The binder covers a largely helical patch on the putative catalytic core of a MazG NTP pyrophosphohydrolase from Micromonosporaceae. Glycines, alanines and valines make up much of this surface, alongside several acidic residues and a loop phenylalanine.

Target sequence: MIERMTDRWRREVADQEAAVAAGTLPRDEAYAAKAWPAEFIVGVDAALAAYERDVAELGTAPADKAIWAAVERVVLALNGVDEDFGGHIDTITREELCEYIDDVLTATGVDVEALTARRGRDGSELTDEWRDW

The binder is a nanobody of 121 residues, numbered sequentially rather than by an antibody scheme.

Starting sequence: EVQLVESGGGLVQPGGSLRLSCAASGFTISDSFVAWYRQAPGKGRELVAGIFGKDMIAYADSVKGRFTISRDNAKNTLYLQMNSLRPEDTAVYYCAARGRSSGSGLSPQHWGQGTLVTVSS

The predicted pose of the binder on its target:
């Protein structure tokens, strides 16, 4: 089971809120909720959940076109979330998201390096065509 | 002037249903992040359901499978269909929006005055 980064974000927010309530962390040092507002977490989580479902429904030996359509859908969904929040996705978050999108495909047996090579691209360029973040 | 006006709240028994409406004016809801929030007595305001980007819908875990958010772009109206209501759903429900061209900030800029939903046996 691949853990979404949104699960880790939720835990970090919850841990800091508990520490603030316990008096062991000042409110002005509890940055997790500002870094990952509830709306942002919900939006990213929904985009990734939909992607996981799309990929699971591809079946065995899916056509390249179907794989790329799933990648396009998740990248466009994340563009929308990022735009809703004024360009909130930073470099570290972008790297985590791109790695996650790859990992979901790889976990189902897709050879991402071969897939991207058939379009004349490096494996690191899986999301680049549609990504605004 | 931007306005959001909620309606449809009321008293309902557990297991019942309500449909909330939010009439928007002064902006186009299809161009904005739009969402329903709720605030129970003594608690903070929480996201219930939202429409992100062009058409991506997301729900809080506590309402998944029971609530359905939708919008009617021709009427510029946001809806929340609430089924299988529980006493824990008792709250003031708010319609909220954030325009994509609003610049910085992470919270909705526009809020309705709220509509009370009471779920009680």
């Amino acid at each position: 089971m691949i853990e979404r980064m949104t699960d880790r974000w939720r835990r970090e927010v919850a841990d800091q809120e508990a520490a603030v309530a316990a008096g062991t962390l000042p409110r002005d040092e509890a940055y997790a909720a500002k870094a990952w507002p509830a709306e942002f977490i919900v939006g990213v989580d929904a985009a990734l959940a939909a992607y996981e479902r799309d990929v699971a429904e591809l079946g065995t030996a899916p056509a390249d076109k179907a794989i790329w359509a799933a990648v396009e859908r998740v990248v466009l969904a994340l563009n929308g979330v990022d735009e809703d929040f004024g360009g909130h996705i930073d470099t570290i978050t972008r790297e985590e998201l791109c790695e996650y999108i790859d990992d979901v495909l790889t976990a189902t047996g897709v050879d991402v390096e071969a897939l991207t090579a058939r379009r004349g691209r490096d494996g690191s360029e899986l999301t680049d065509e549609w990504r605004d973040w | 002037e931007v306005q959001l006006v909620e309606s449809g709240g009321g008293l309902v028994q557990p297991g019942g249903s309500l449909r909330l409406s939010c009439a928007a004016s002064g902006f186009t809801i299809s161009d904005s992040f739009v969402a329903w929030y709720r605030q129970a007595p003594g608690k903070g305001r929480e996201l219930v359901a939202g429409i992100f980007g062009k058409d991506m819908i997301a729900y809080a875990d506590s309402v998944k499978g029971r609530f359905t958010i939708s919008r009617d772009n021709a009427k510029n109206t946001l809806y929340l269909q609430m089924n299988s209501l529980r006493p824990e759903d008792t709250a003031v429900y708010y319609c909220a929006a954030r325009g994509r061209s609003s610049g910085s900030g992470l919270s909705p800029q526009h809020w309705g005055q709220g509509t009370l939903v009471t779920v009680s046996s």

All structures and binding outcomes here are predicted, not measured. Each trial makes replacements in the best design so far, called the reference.

## Trial 1: G53S

The predicted effect of G53S on binding is positive. The starting design has no reliable placement on the target, whereas this variant docks with S53, in CDR2, against target G80. The serine makes two hydrogen bonds to target D84, one involving backbone, and its small hydroxyl side chain plausibly anchors the loop at this acid. G53S enters the reference.

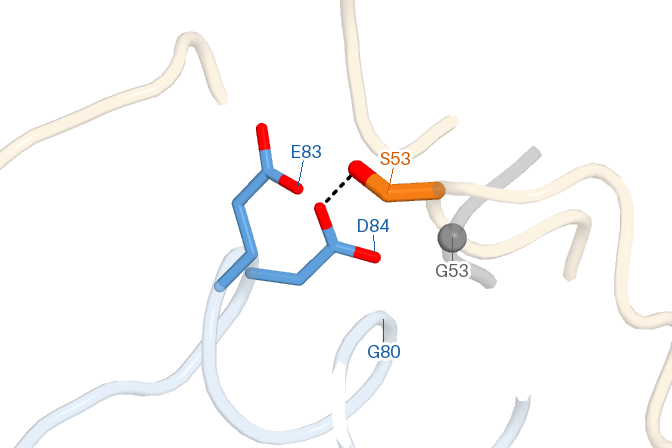
G53S beside target G80, E83 and D84, with the old residue in gray, the new in orange and the target's in blue. Dashes in these pictures mark polar contacts in a single prediction; the text counts only contacts that most of the models share.

## Trial 2: F52K+M56I

Given F52K+M56I, the variant is expected to fall far short of the reference in binding. In the reference CDR2, F52 lies against target G43, V81, D84 and F85, and M56 against target G43, A47, A77 and V81. The variant cannot be placed reliably. Burying lysine on this mostly nonpolar surface is probably costly, though branched isoleucine may also fit poorly. Neither is kept.

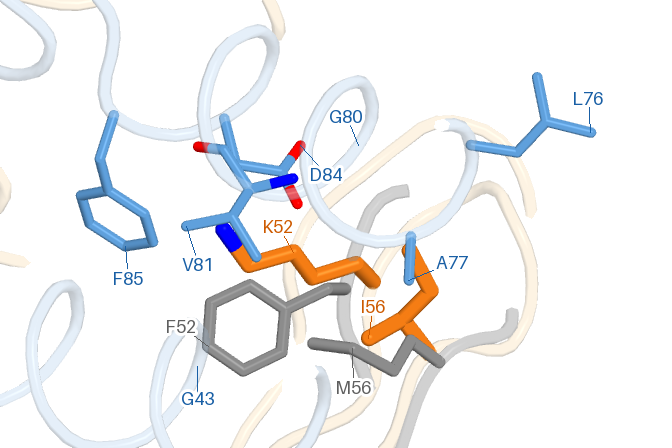
F52K+M56I laid onto the reference pose, near target G43, A77, V81, D84 and F85.

## Trial 3: F33T+F52K

What F33T+F52K does is sharply reduce predicted binding. F33, in CDR1, touches target E39, D84 and F85, sharing the last two with binder F52. Without both rings, no convincing complex forms, and the reference stands. Suspicion falls on F52K, common to both failures, but it is never tested alone.

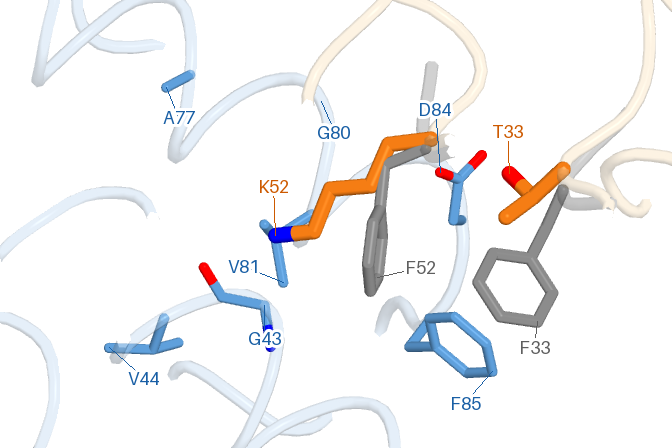
F33T+F52K laid onto the reference pose, near target G43, V81, D84 and F85.

## Trial 4: S53Y

Taken alone, S53Y is predicted to make binding weaker than in the reference. Serine sits against target G80 while bonding to target D84, and with tyrosine the docking becomes uncertain. Both carry a hydroxyl, but tyrosine's lies beyond a bulky ring, probably too far out to do the same job. S53 stays.

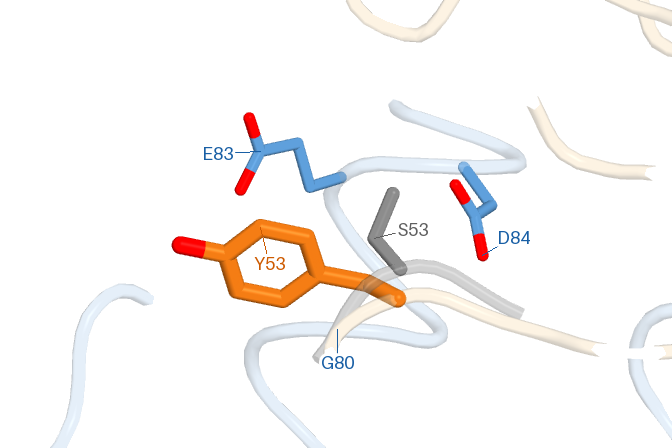
S53Y beside target G80, E83 and D84.

## Trial 5: K54F+M56F

Carrying K54F+M56F, the binder is predicted to bind better than the reference. K54, in CDR2, only grazes target L76, G80 and E83, while F54 rests on target N79 and G80. F56 keeps methionine's partners and adds target A46, and binder S53 gains contact with target E83. Glycine and alanine leave flat areas on a helix that may suit rings. Both replacements are carried forward, though this trial cannot divide the credit.

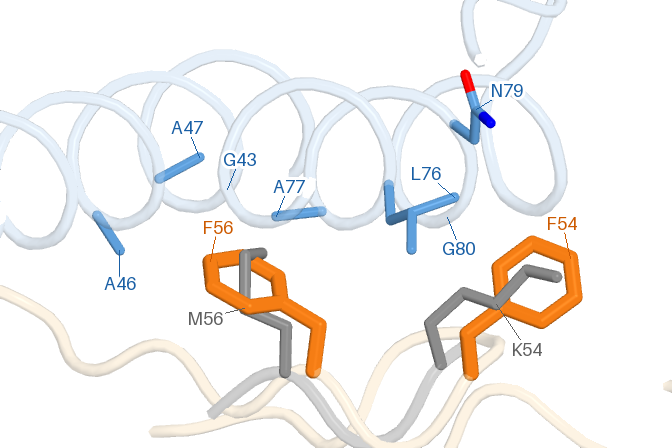
K54F+M56F with target G43, A46, A47, A77, N79 and G80.

## Trial 6: S53N+F56M

Our calculations indicate that S53N+F56M strongly disfavors complex formation. In the reference, S53 bonds to target D84 and F56 spans the helical stretches around target A47 and A77; the variant finds no dependable docking. Methionine has already been compatible with docking at 56, which suggests that the larger asparagine is the difficulty. The reference is unchanged.

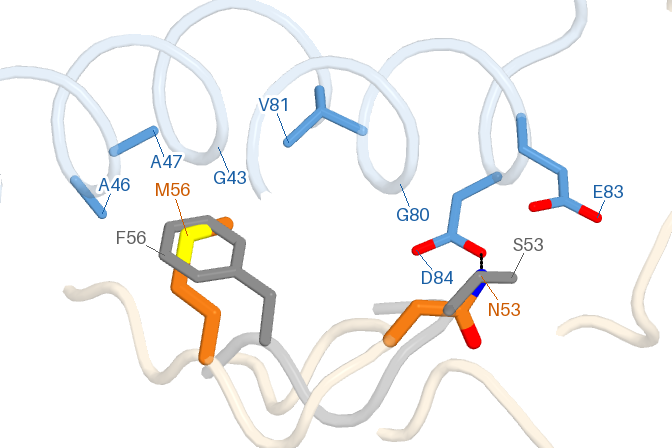
S53N+F56M with target G43, A46, A47, G80, E83 and D84.

## Trial 7: F33D

The computed effect of F33D on binding is strongly negative. F33 leans on target D84 and F85 in this reference, and aspartate leaves the binder without a credible placement. The replacement removes an aromatic surface and puts negative charge near target E39 and D84, either of which could explain the loss. F33 is retained.

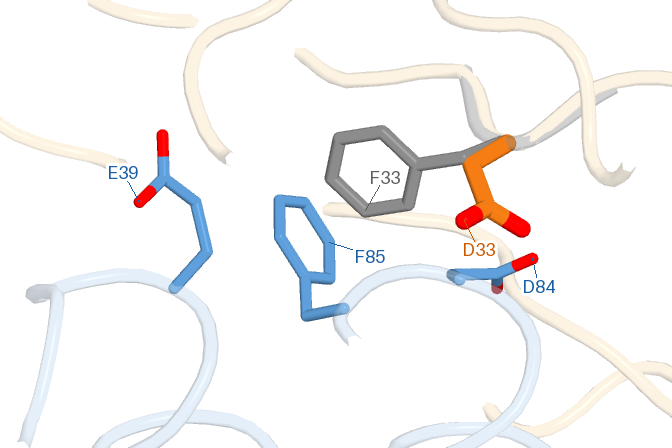
F33D laid onto the reference pose, near target E39, D84 and F85.

## Trial 8: F33K+F56Y

Given F33K+F56Y, binding is expected to fall far below that of the reference. No trustworthy complex emerges, so only the old contacts guide us. Lysine might complement the nearby acids, but cannot reproduce a ring's fit against target F85. Tyrosine at 56 may force a hydroxyl among target A46, A47, A77 and V81. Either could be responsible, and both are dropped.

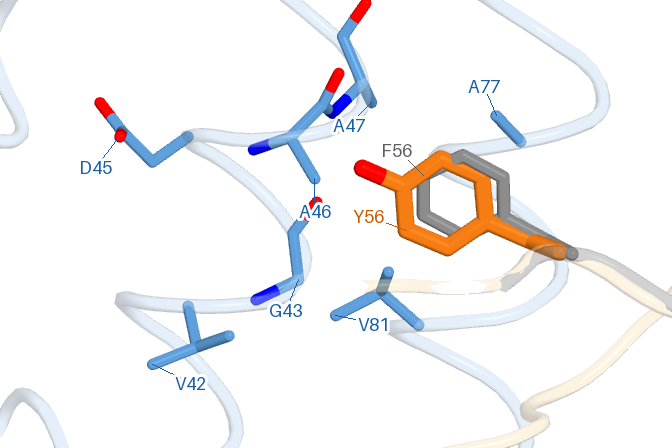
F56Y laid onto the reference pose, near target G43, A46, A47, A77 and V81.

## Trial 9: F56M

What F56M does is boost predicted binding. The restored methionine touches target G43, A46 and A47, while target A77 and V81 pass to binder F54. Binder F33 trades target D84 for E39, and binder S53 eases away from target G80 and E83. A flexible chain at 56 may let the ring at 54 settle better. This variant becomes the reference.

Two earlier results now resolve. The new reference differs from the trial 1 design only by K54F, so that replacement helps by itself. It differs from the trial 6 variant only at 53, so S53N accounts for that loss.

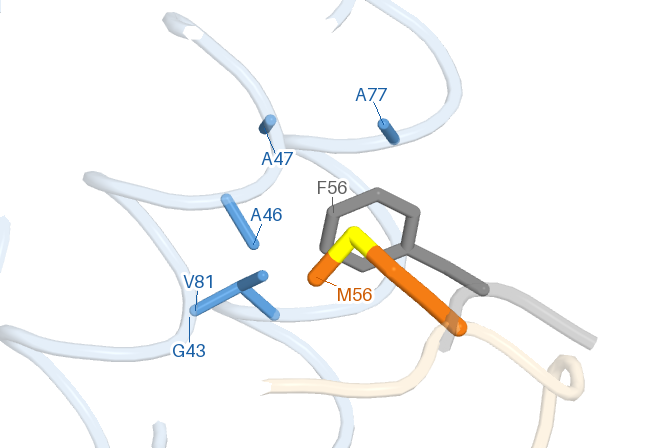
F56M with target G43, A46, A47, A77 and V81.

## Trial 10: R98K+R100G

Taken as a pair, R98K+R100G is predicted to give tighter binding than the reference. In CDR3, R98 touches target F85; K98 keeps that contact, adds target D84 and hydrogen-bonds to its backbone. G100 gives up arginine's salt bridge to target E83 and makes no lasting contact, and binder S101 loses a backbone hydrogen bond to the same glutamate. The lysine's fit or the glycine's flexibility may outweigh these losses. Both replacements are kept.

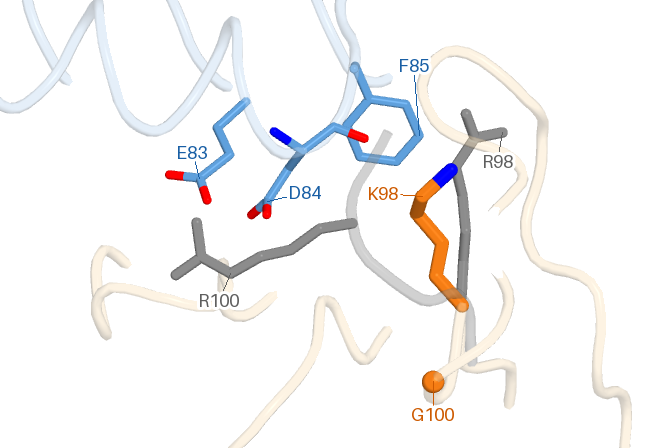
R98K+R100G with target E83, D84 and F85.

## Trial 11: F52W

Carrying F52W, the binder is expected to bind worse than the reference. Tryptophan still meets target G43, V81 and D84, but exchanges target F85 for V42, which binder A58 no longer touches. The larger ring seems to disturb a close fit, so aromatic character alone is probably insufficient. F52 stays.

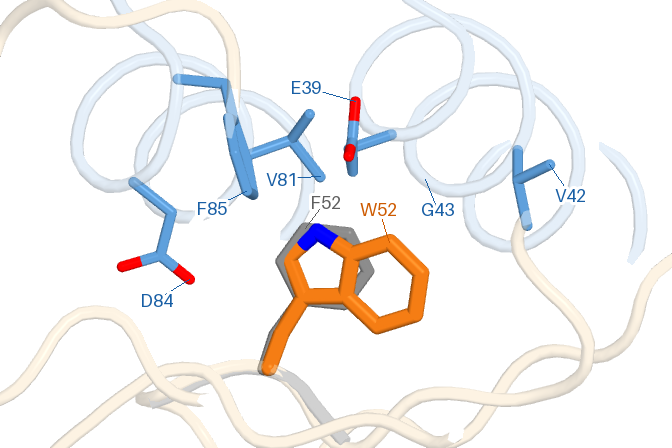
F52W with target V42, G43, V81, D84 and F85.

## Trial 12: F52S

Our calculations indicate that F52S weighs heavily against complex formation. Phenylalanine reaches from target G43 across to V81, D84 and F85, and with serine the model settles on no clear binding position. A small polar side chain presumably leaves this surface uncovered. The reference keeps F52, whose importance this single replacement isolates.

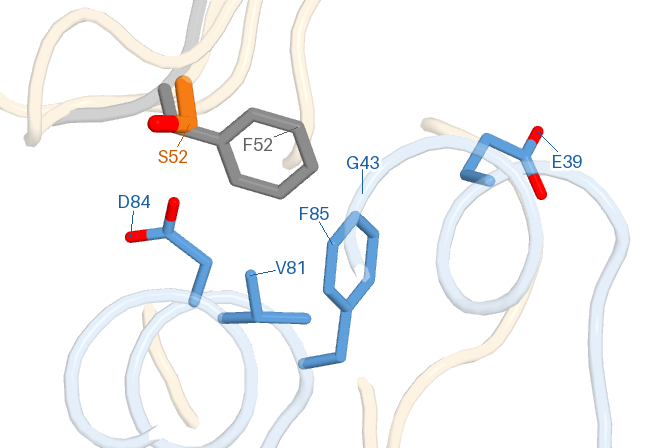
F52S with target E39, G43, V81, D84 and F85.

## Trial 13: D55G+S107D

The modelled effect of D55G+S107D on binding is positive. Position 55, in CDR2, has no persistent target contact before or after. In CDR3, S107 just brushes target E39, and D107 has no regular partner on the target. The contacts do not explain the gain, although glycine might ease the CDR2 turn. Both replacements join the reference.

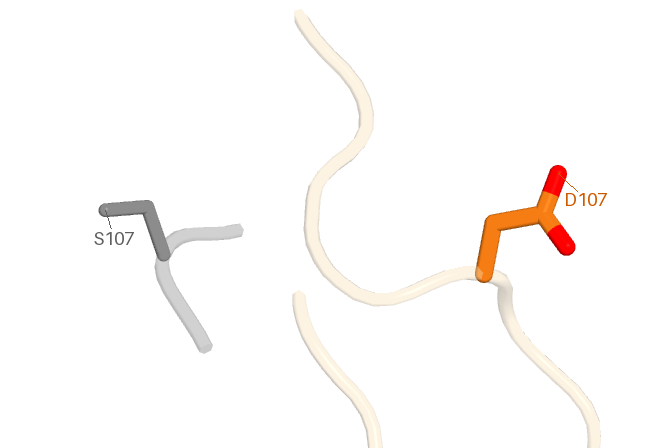
S107D, with the old binder laid onto the new pose and no target residue near enough to draw.

## Trial 14: F33R+Y59W

Given F33R+Y59W, the variant is expected to bind far less well than the reference. Where F33 touches target E39 and F85, R33 forms a salt bridge to the former and lies against target D84 and F85. However, binder F52 and K98 both lose target F85, and binder K64 loses its salt bridge to target D45. Position 59, in CDR2, skims target V42 with either ring. The new charge pair apparently cannot repay the disruption, which either replacement might cause. Neither is adopted.

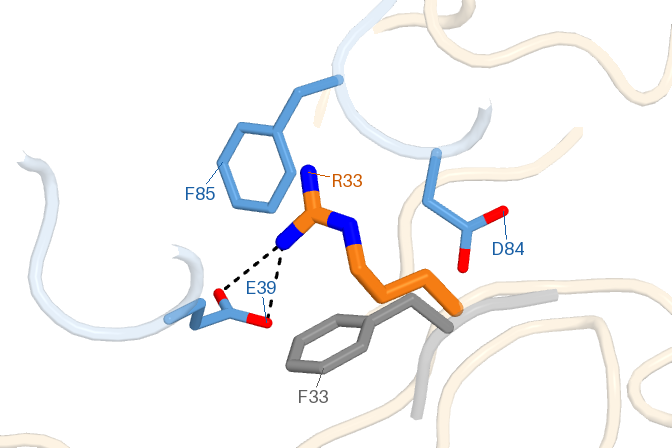
F33R with target E39, D84 and F85.

## Trial 15: S53N+F54G

What S53N+F54G does is reduce predicted binding. N53 touches target G80 and E83, but keeps only the backbone hydrogen bond of serine's two to target D84. G54 gives up the ring's hold on target A77, G80 and V81. Binder F33 and K98 gain contact with target D84, while target E39 loses binder F33 and has the like-charged binder D107 nearby. The missing ring and hydrogen bond probably both matter, and the reference stands.

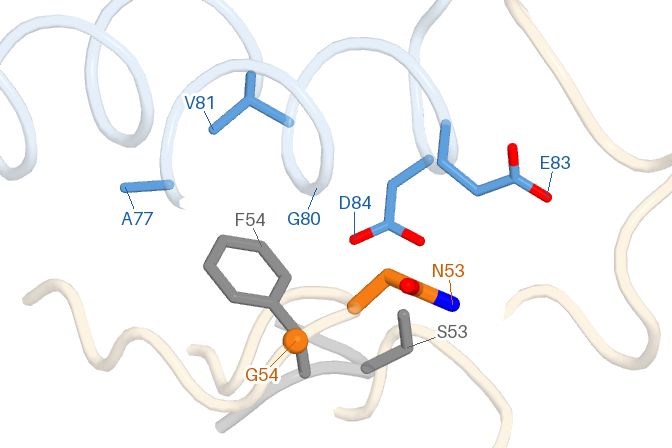
S53N+F54G with target A77, G80, V81, E83 and D84.

## The best design and what the target wants

The best design is that of trial 13, which carries G53S+K54F+D55G+R98K+R100G+S107D and is predicted to bind far better than the start.

Final sequence: EVQLVESGGGLVQPGGSLRLSCAASGFTISDSFVAWYRQAPGKGRELVAGIFSFGMIAYADSVKGRFTISRDNAKNTLYLQMNSLRPEDTAVYYCAAKGGSSGSGLDPQHWGQGTLVTVSS

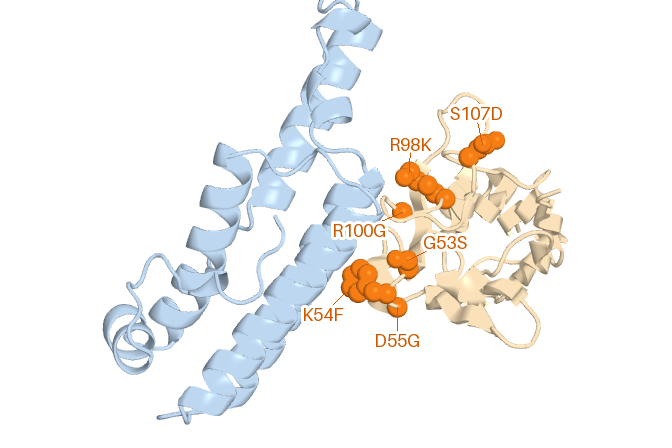
The final complex, with the target pale blue, the binder pale orange and side chains that differ from the start as orange spheres.

The predictions favor a nonpolar CDR2 face over the target's small helical residues: phenylalanine at 52 and 54, with methionine preferred to another ring at 56. They also favor phenylalanine at 33, which joins F52 against target F85, and a small hydrogen-bonding serine at 53 for target D84.

Polar contacts surround this core in the final model. Binder K98 bonds to the backbone of target D84, and binder S101 and S102 bond to target E83. The framework contributes Y37 at target E39, K64 at target D45 and nonpolar L47 against target A38, E39 and V42, though no trial tests these three.

The predictions argue against shrinking or enlarging F52, placing larger side chains at 53, or exchanging the core rings for charged residues. Despite the target's acids, every variant with a positive charge at binder position 33 or 52 fares far worse, suggesting that close nonpolar fit matters more there than opposite charge.